Designing a minibinder against a DUF2480 family protein

The binder covers a patch of a DUF2480 family protein from Cyclobacterium xiamenense formed by two loop regions and the helix ends beside them. Nonpolar side chains, including a tryptophan, lie there among lysines and acidic residues. The 64-residue binder meets this surface with an N-terminal loop and its first two helices. All structures and outcomes here are computed predictions, and none comes from an assay.

Target sequence: MSEIKNRVASSPIVTIDLESFYEKGDRILFDLEPLLFQGIVVKEKEFRQQVKELDLSVYADKMVGIHCSVDAIIPTWALMLVAVRLREAAREVVIGDLKDLEIHLMAKALRQLDLEALRDKPVVVKGCSKLPVPDYAYGELVRLVLPVVKSLMFGEACSTVPVYKRPKVQGN

Starting binder: DDEDFKHFSEGFSKEQILRLFKKIVYHYRKSKSPELRKEYKRIIDLFLKKYGEEYYEEFKKVLQ

A model of the two together, with the target as the first chain:
């Protein structure tokens, strides 16, 4: 009986679930349209006054995207002015719509990924997500992990799809 | 007010300046409000003063 053991020498498979990197909390859009002259142009003195008078309480601890619901040409300094003001209360501020906000949140969260824990490991990225994880996150994950992983797969524990395998050194 | 328009186009590209000019002229022509027409005309005049020599042909096309 002492020699029945099968030894399987393998690196542990590491599973990454991008839902665990999804920042939870309220998303809200700040629309520039009400601050514009006729929905067309920024009138600086009026705009600065309106930004100064904003009720920031509605943005407290929110993740905010600064966007414009109308086809207007907004000067960059005006966007920055609003961003400065909102950062007094908001958890996160981006200049962009909800899609841009989700990209920012995921990019920030993925910087916390422990790449050394993935080094030379087979990695599986989970395929099912109940949270609205953007496609950006999967592409960014590939960029981050490809330099260090042995292989990358997509799927579930019992069913994986190969995506990448590190090349073998020529001449061995 | 001149302070309202001091930096209204700061940082704009040529394409953005022309697109905004075209938009303001369009709304000037459509508006029935004397107050709004006055403001649109004021903005048009500021564009012409600031960019009129540089973008003469482009502005001319829009105003025709």
């Amino acid at each position: 009986m002492s020699e029945i053991k099968n030894r399987v020498a393998s690196s542990p498979i590491v599973t990454i679930d991008l839902e665990s990197f999804y920042e939870k909390g309220d998303r809200i859009l700040f629309d520039l349209e009400p601050l514009l002259f006729q929905g067309i142009v920024v009138k600086e003195k009026e705009f600065r006054q309106q930004v100064k008078e904003l009720d920031l309480s509605v943005y407290a601890d929110k993740m905010v995207g600064i966007h414009c619901s109308v086809d207007a040409i907004i000067p960059t300094w005006a966007l920055m002015l609003v961003a400065v003001r909102l950062r007094e209360a908001a958890r996160e501020v981006v200049i962009g719509d909800l899609k841009d906000l989700e990209i920012h949140l995921m990019a920030k969260a993925l910087r916390q990924l422990d790449l050394e824990a993935l080094r030379d490991k087979p990695v599986v990225v989970k395929g099912c997500s109940k949270l609205p994880v953007p496609d950006y996150a999967y592409g960014e994950l590939v960029r981050l992990v490809l330099p260090v992983v042995k292989s990358l797969m997509f799927g579930e524990a019992c069913s994986t799809v190969p995506v990448y395998k590190r090349p073998k050194v020529q001449g061995n | 007010d001149d302070e309202d328009f001091k930096h209204f186009s700061e940082g704009f590209s040529k394409e953005q300046i022309l697109r905004l000019f075209k938009k303001i002229v369009y709304h000037y022509r459509k508006s029935k409000s004397p107050e709004l027409r006055k403001e649109y005309k004021r903005i048009i005049d500021l564009f012409l003063k600031k960019y009129g020599e540089e973008y003469y042909e482009e502005f001319k096309k829009v105003l025709q």

Each trial makes its replacements in the binder and is compared with the best design so far, initially the starting one.

What happens when Phe12 to Trp, in the loop, is paired with Tyr40 to Thr, in helix 2?

Result: The variant is expected to be a weaker binder and is set aside. Phe12 rests on the target's Ile73, Ile74 and Pro75, whereas Trp keeps only Pro75. Thr loses Tyr40's contacts with target Phe37, Gln38 and Ile40. New contacts elsewhere apparently do not compensate, and either replacement could be responsible.

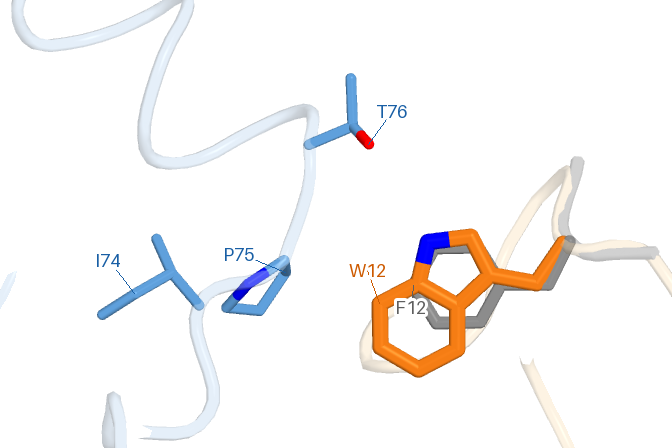
Phe12 to Trp near target Ile74, Pro75 and Thr76, with the old binder laid onto the new pose, the old side chain gray, the new one orange and target residues blue. Here and below, any dashes link polar atoms that lie close in one sampled model; some don't hold up in repeat predictions, and the text doesn't count them.

How does the design respond to Arg19 to Trp, in helix 1, with Glu39 to Arg, in helix 2?

Result: It is far less likely to bind, by the model, and both are dropped. No reliable placement emerges for the variant. Arg19 and Glu39 originally form salt bridges with target Asp71 and Lys43, respectively. Trp cannot supply the first, and Arg would bring like charges together at the second, so both may contribute.

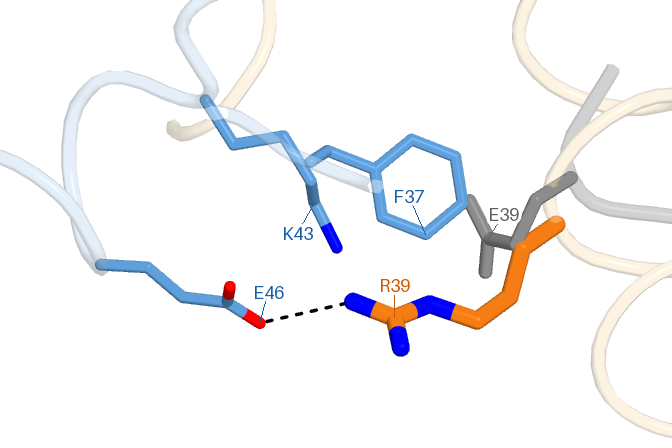
Glu39 to Arg with target Phe37, Lys43 and Glu46.

What does Leu46 to Val do in helix 2?

Result: Predicted affinity is higher, and Val46 joins the best design so far. Neither side chain holds a contact with the target, and binder Leu20 actually loses its contact with target Ile73. The contacts do not explain the gain.

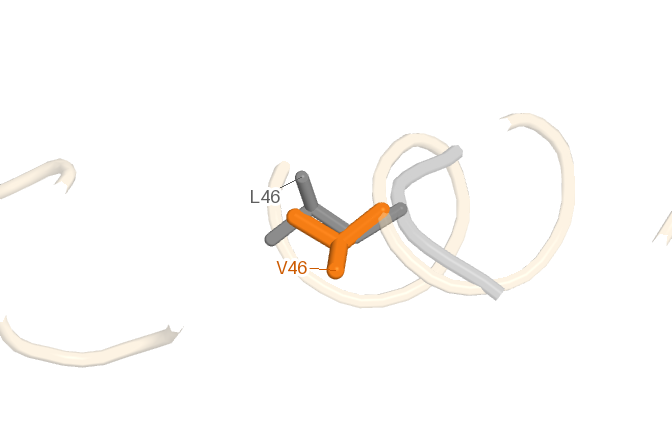
Leu46 to Val, with no target residue close enough to draw.

What comes of Phe12 to Trp together with Glu39 to Leu?

Result: The pair is predicted to impair binding greatly and is discarded. The model cannot place this binder with confidence. Leu gives up the charge that pairs with target Lys43, and the larger Trp may fit poorly against target Ile73, Ile74 and Pro75. Their shares cannot be separated.

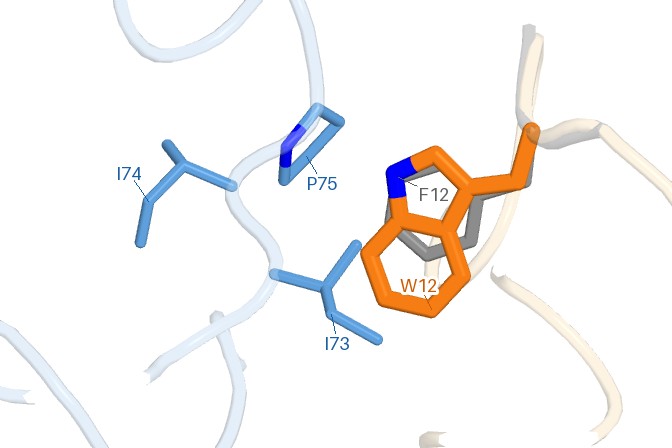
Phe12 to Trp near target Ile73, Ile74 and Pro75, with the variant laid onto the earlier design's pose.

How do the loop replacements Asp4 to Asn and Glu10 to Val fare?

Result: The design is predicted to bind more tightly, and both are carried forward. Asn4 retains Asp's hydrogen bonds to the backbone of target Glu44, Lys45 and Glu46, without placing a negative charge near Glu46. Val10 only grazes target Pro75 and Trp77, where Glu lay against Trp77, and binder Leu20 regains target Ile73. Shedding charge may help, but neither replacement is tested alone.

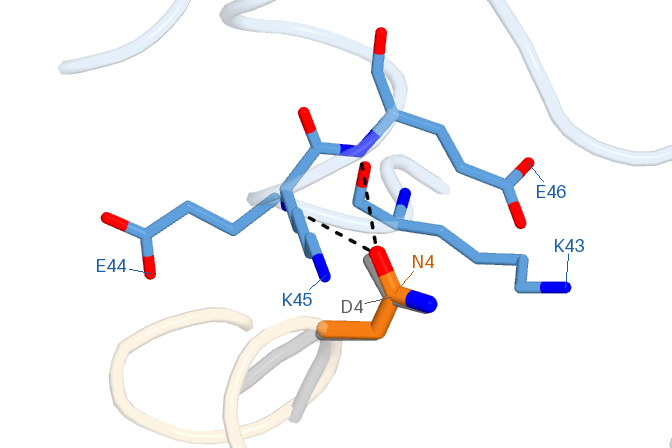
Asp4 to Asn with target Lys43, Glu44, Lys45 and Glu46.

What follows from Ser9 to Phe, in the loop, and Gln16 to Asn, in helix 1?

Result: This is expected to be a stronger binder and becomes the best design so far. Position 9 has no lasting target contact either way, and Asn16 touches target Ile73 as Gln did. Elsewhere, binder Phe8 and Ile24 now meet target Val41, and Val10 settles against target Trp77. The benefit may therefore come indirectly, through better nonpolar packing.

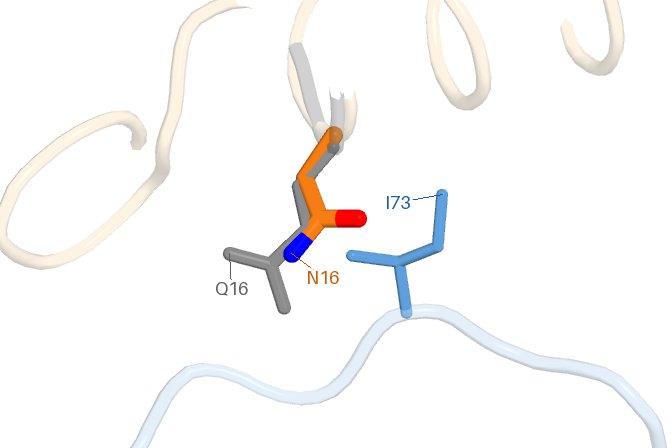
Gln16 to Asn beside target Ile73.

What is the effect of Tyr40 to Leu on its own?

Result: Predicted affinity is much lower, so Tyr40 stays. Tyr spans target Phe37, Gln38 and Ile40, while Leu reaches only Phe37. The binder's loop also loses contacts with target Lys45, Glu46 and Trp77. Together with the earlier Thr, this suggests that smaller side chains cannot cover the surface the aromatic ring does.

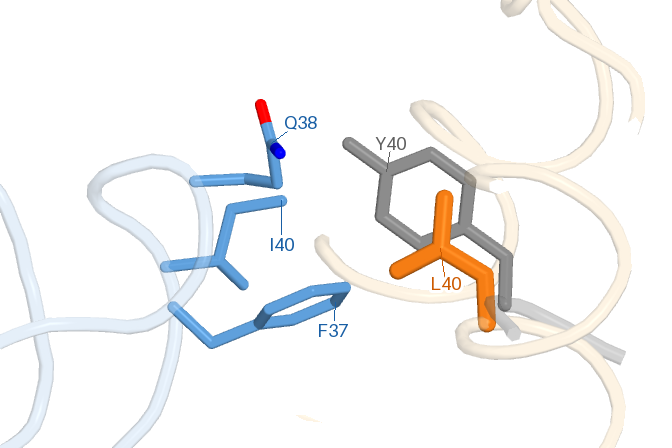
Tyr40 to Leu with target Phe37, Gln38 and Ile40.

How does the loop take Val10 to Pro?

Result: The binder is predicted to bind more weakly, and Val10 is retained. Pro merely brushes target Pro75 and Trp77, and binder His7 also stops lying against Trp77. Proline's constrained backbone may reshape the loop and loosen its fit around the tryptophan.

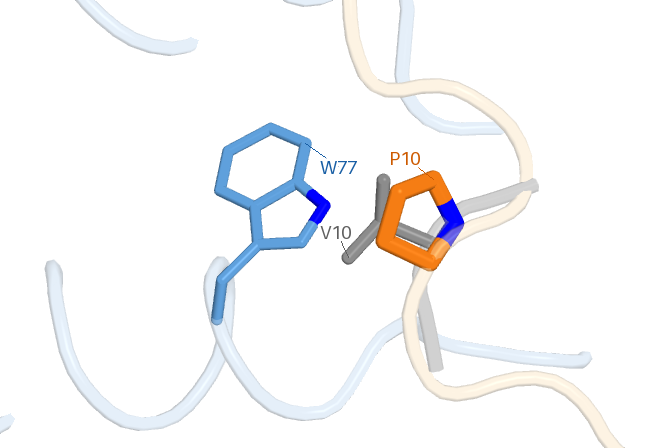
Val10 to Pro beside target Trp77.

What if Leu20 to Glu, in helix 1, accompanies Ile43 to Tyr, in helix 2?

Result: By the model, the variant is much less likely to bind, and neither is kept. Its position on the target is uncertain. Leu20 normally sits against target Val41 and Ile73, an unwelcoming place for a charge, and Ile43 meets target Phe37, where Tyr may be too bulky. Either could disrupt the interface.

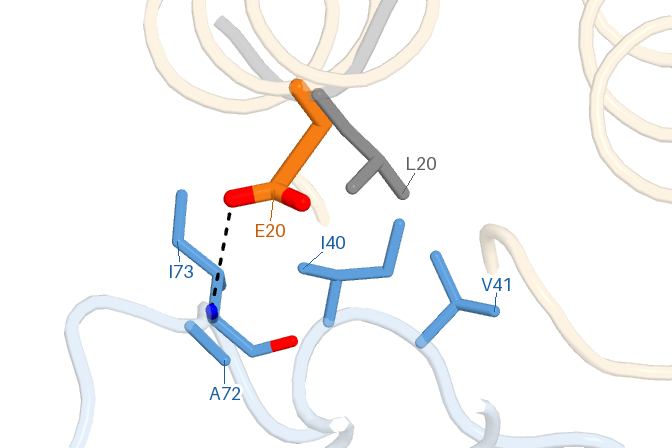
Leu20 to Glu with target Ile40, Val41, Ala72 and Ile73.

What do His7 to Asn and Val10 to Asn do in the loop?

Result: Together they are predicted to impair binding and are not adopted. Asn7 preserves most of what His does, hydrogen bonding to and touching target Glu44 and Trp77, though its backbone bond to Glu44 goes. Asn10 makes only glancing contact with target Pro75 and Trp77, and may suit those rings less well than Val.

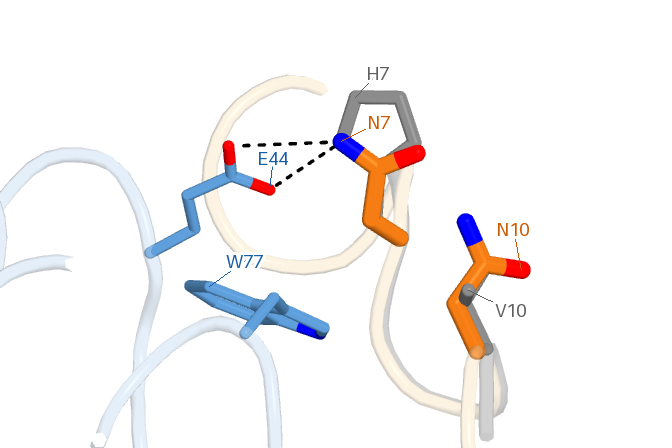
His7 to Asn and Val10 to Asn with target Glu44 and Trp77.

What difference does Phe5 to Tyr make in the loop?

Result: Predicted affinity is about the same, and Phe5 remains. Both rings lie against target Lys43, and the added hydroxyl finds no hydrogen-bonding partner on the target.

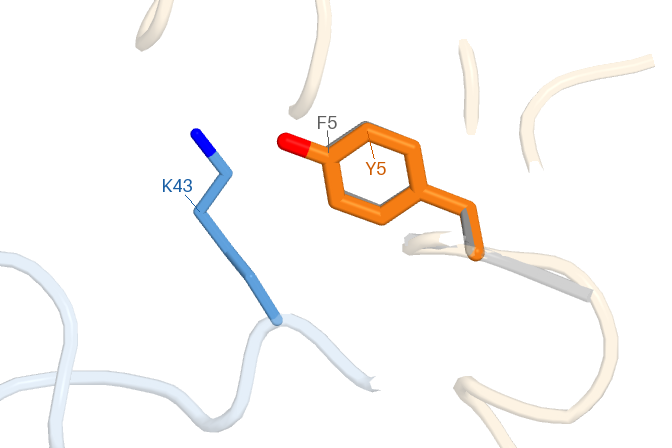
Phe5 to Tyr beside target Lys43.

How does Asn4 to Lys turn out?

Result: A weaker binder is expected, so Asn4 is kept. Lys loses Asn's contact with target Lys43 and all its hydrogen bonds to the backbone from Glu44 to Glu46. Binder Glu3 also leaves target Lys45. A long, positive side chain probably fits badly where a short one reaches the backbone between two lysines.

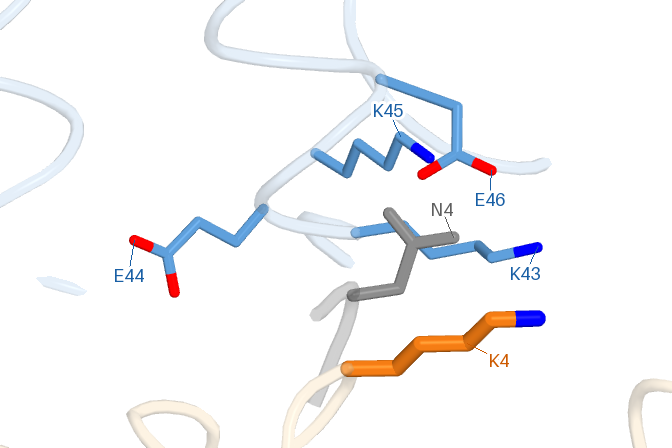
Asn4 to Lys with target Lys43, Glu44, Lys45 and Glu46.

What happens to helix 1 with Asn16 to Asp and Ile24 to Glu?

Result: Predicted affinity falls, and both are left behind. Asp16 still touches target Ile73, but Glu24 only skims target Ile40 and Val41, where Ile sat against Val41. Each puts a charge beside nonpolar groups, a plausible cost that cannot be assigned to just one.

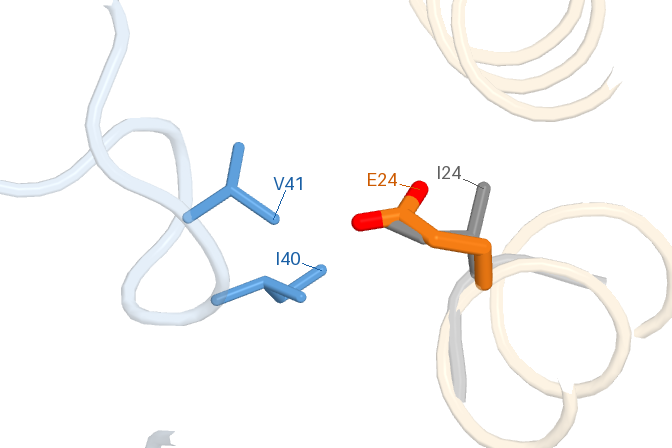
Ile24 to Glu with target Ile40 and Val41.

How do Asn4 to His and Lys6 to Arg affect the loop's interface?

Result: The variant is predicted to bind far more weakly and is passed over. His4 touches target Lys43, Lys45 and Glu46 and keeps the backbone-to-backbone bond with Glu44, but loses Asn's other hydrogen bonds. Arg6, like Lys, hardly reaches target Glu44. The contacts point toward position 4, though they do not isolate it.

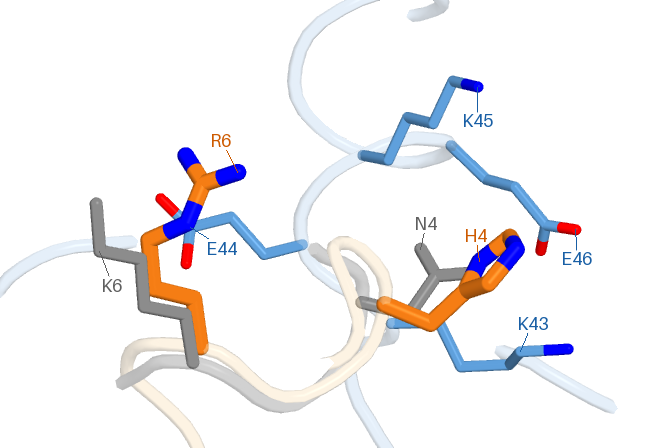
Asn4 to His and Lys6 to Arg with target Lys43, Glu44, Lys45 and Glu46.

What about restoring two starting residues, Asn4 to Asp and Asn16 to Gln?

Result: The design is about as likely to bind, by the model, and both asparagines stay. Asp4 keeps most of the hydrogen bonds despite its charge near target Glu46, and Gln16 still meets target Ile73. Binder Arg19 loses its salt bridge with target Asp71, at no evident net cost. This hints that the earlier gains owe more to Val10 and Phe9, although offsetting effects are possible.

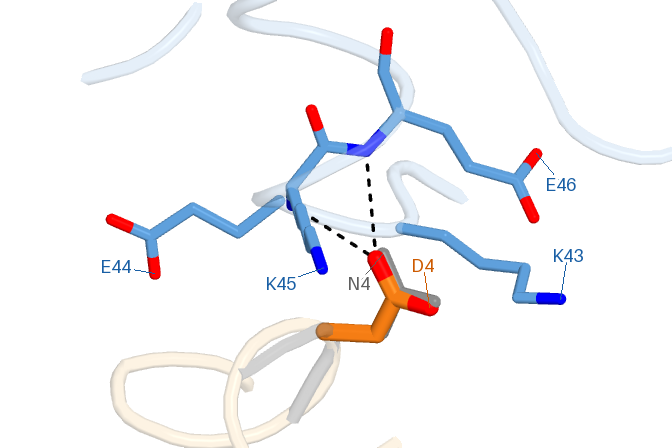
Asn4 to Asp with target Lys43, Glu44, Lys45 and Glu46.

What does His7 to Gln bring?

Result: The replacement is predicted to impair binding, and His7 stays. Gln loses the hydrogen bonds to target Glu44 and Trp77 and scarcely contacts either, while binder Val10 also slips off Trp77. His and Asn both carry a polar nitrogen close to the backbone, and Gln's more distant amide may miss that geometry.

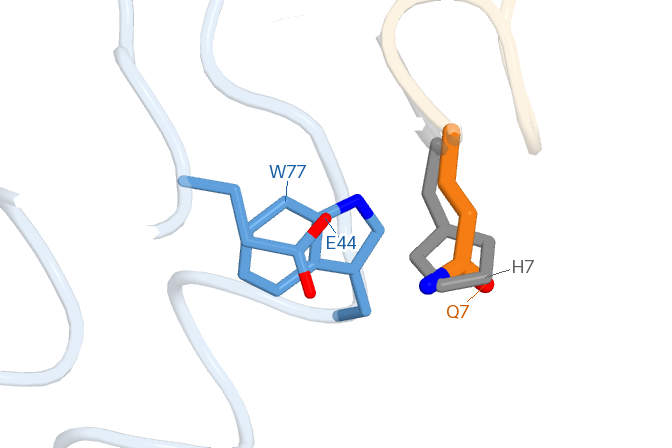
His7 to Gln with target Glu44 and Trp77.

How does His7 to Asn fare alongside Leu36 to Val, in helix 2?

Result: Predicted affinity is essentially unchanged, and neither is carried forward. Asn7 hydrogen bonds to target Glu44 and Trp77, though it no longer lies against the tryptophan. The shorter Val36 keeps target Gln38 but loses Phe37. These losses seem tolerable.

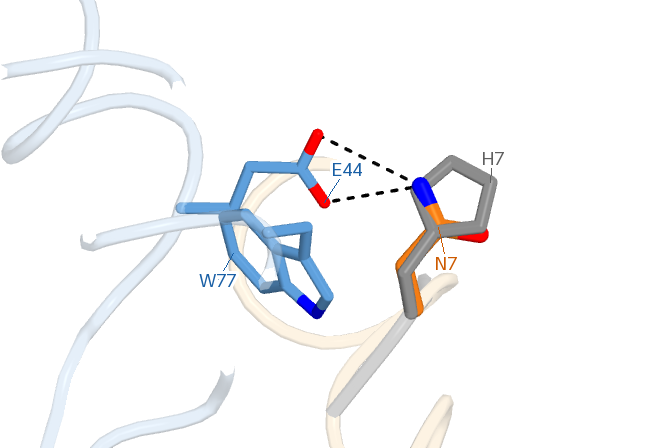
His7 to Asn, from the variant with Val36, beside target Glu44 and Trp77.

And what does His7 to Asn do by itself?

Result: The variant is predicted to bind about as tightly, and His7 is retained. Asn again keeps hydrogen bonds to target Glu44 and Trp77 while giving up packing against Trp77. By comparison, Val36 appears roughly neutral, and the earlier decline with Asn at both 7 and 10 probably comes from replacing Val10.

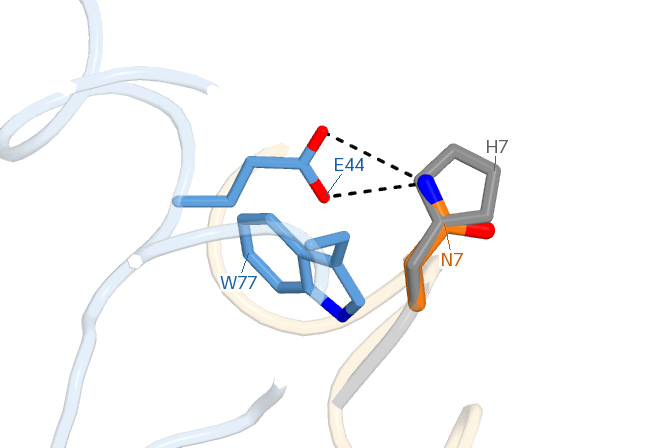
His7 to Asn as the sole replacement, with target Glu44 and Trp77.

The best design overall carries Asp4 to Asn, Ser9 to Phe, Glu10 to Val, Gln16 to Asn and Leu46 to Val. It is expected to be a much stronger binder than the starting design, and its interface is modelled with confidence.

Final binder: DDENFKHFFVGFSKENILRLFKKIVYHYRKSKSPELRKEYKRIIDVFLKKYGEEYYEEFKKVLQ

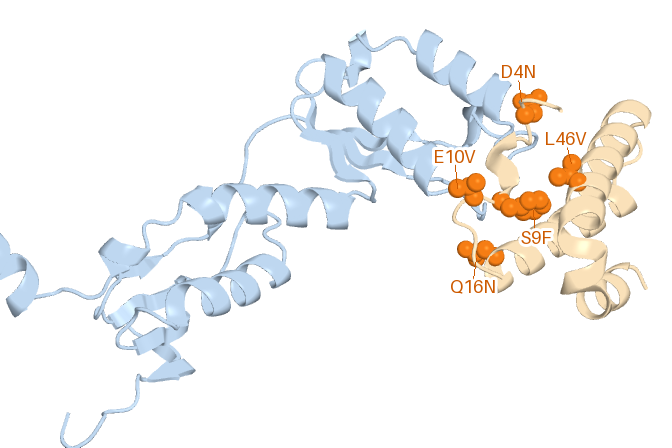
The whole final complex, with the target pale blue, the binder pale orange and side chains that differ from the start as orange spheres.

For the binder's loop, the predictions favor Asn or Asp at position 4, hydrogen bonding to the target backbone from Glu44 to Glu46, and His or Asn at 7, engaging target Glu44 and Trp77. Val suits position 10 beside Trp77, and either Phe or Tyr suits 5 against target Lys43. Phe9 and Val46 belong to the favored design without directly holding the target.

On the helices, the clearest predicted preference is Tyr at 40, across target Phe37, Gln38 and Ile40. Paired replacements give less certain support for keeping nonpolar Phe12, Leu20, Ile24 and Ile43 over target Ile73, Val41 and Phe37, and for Arg19 and Glu39 opposite target Asp71 and Lys43. The predictions disfavor a smaller residue at 40, Lys at 4, Gln at 7 and Pro at 10, and probably also His at 4, Asn at 10, Trp at 12 and acidic side chains against the target's nonpolar patch.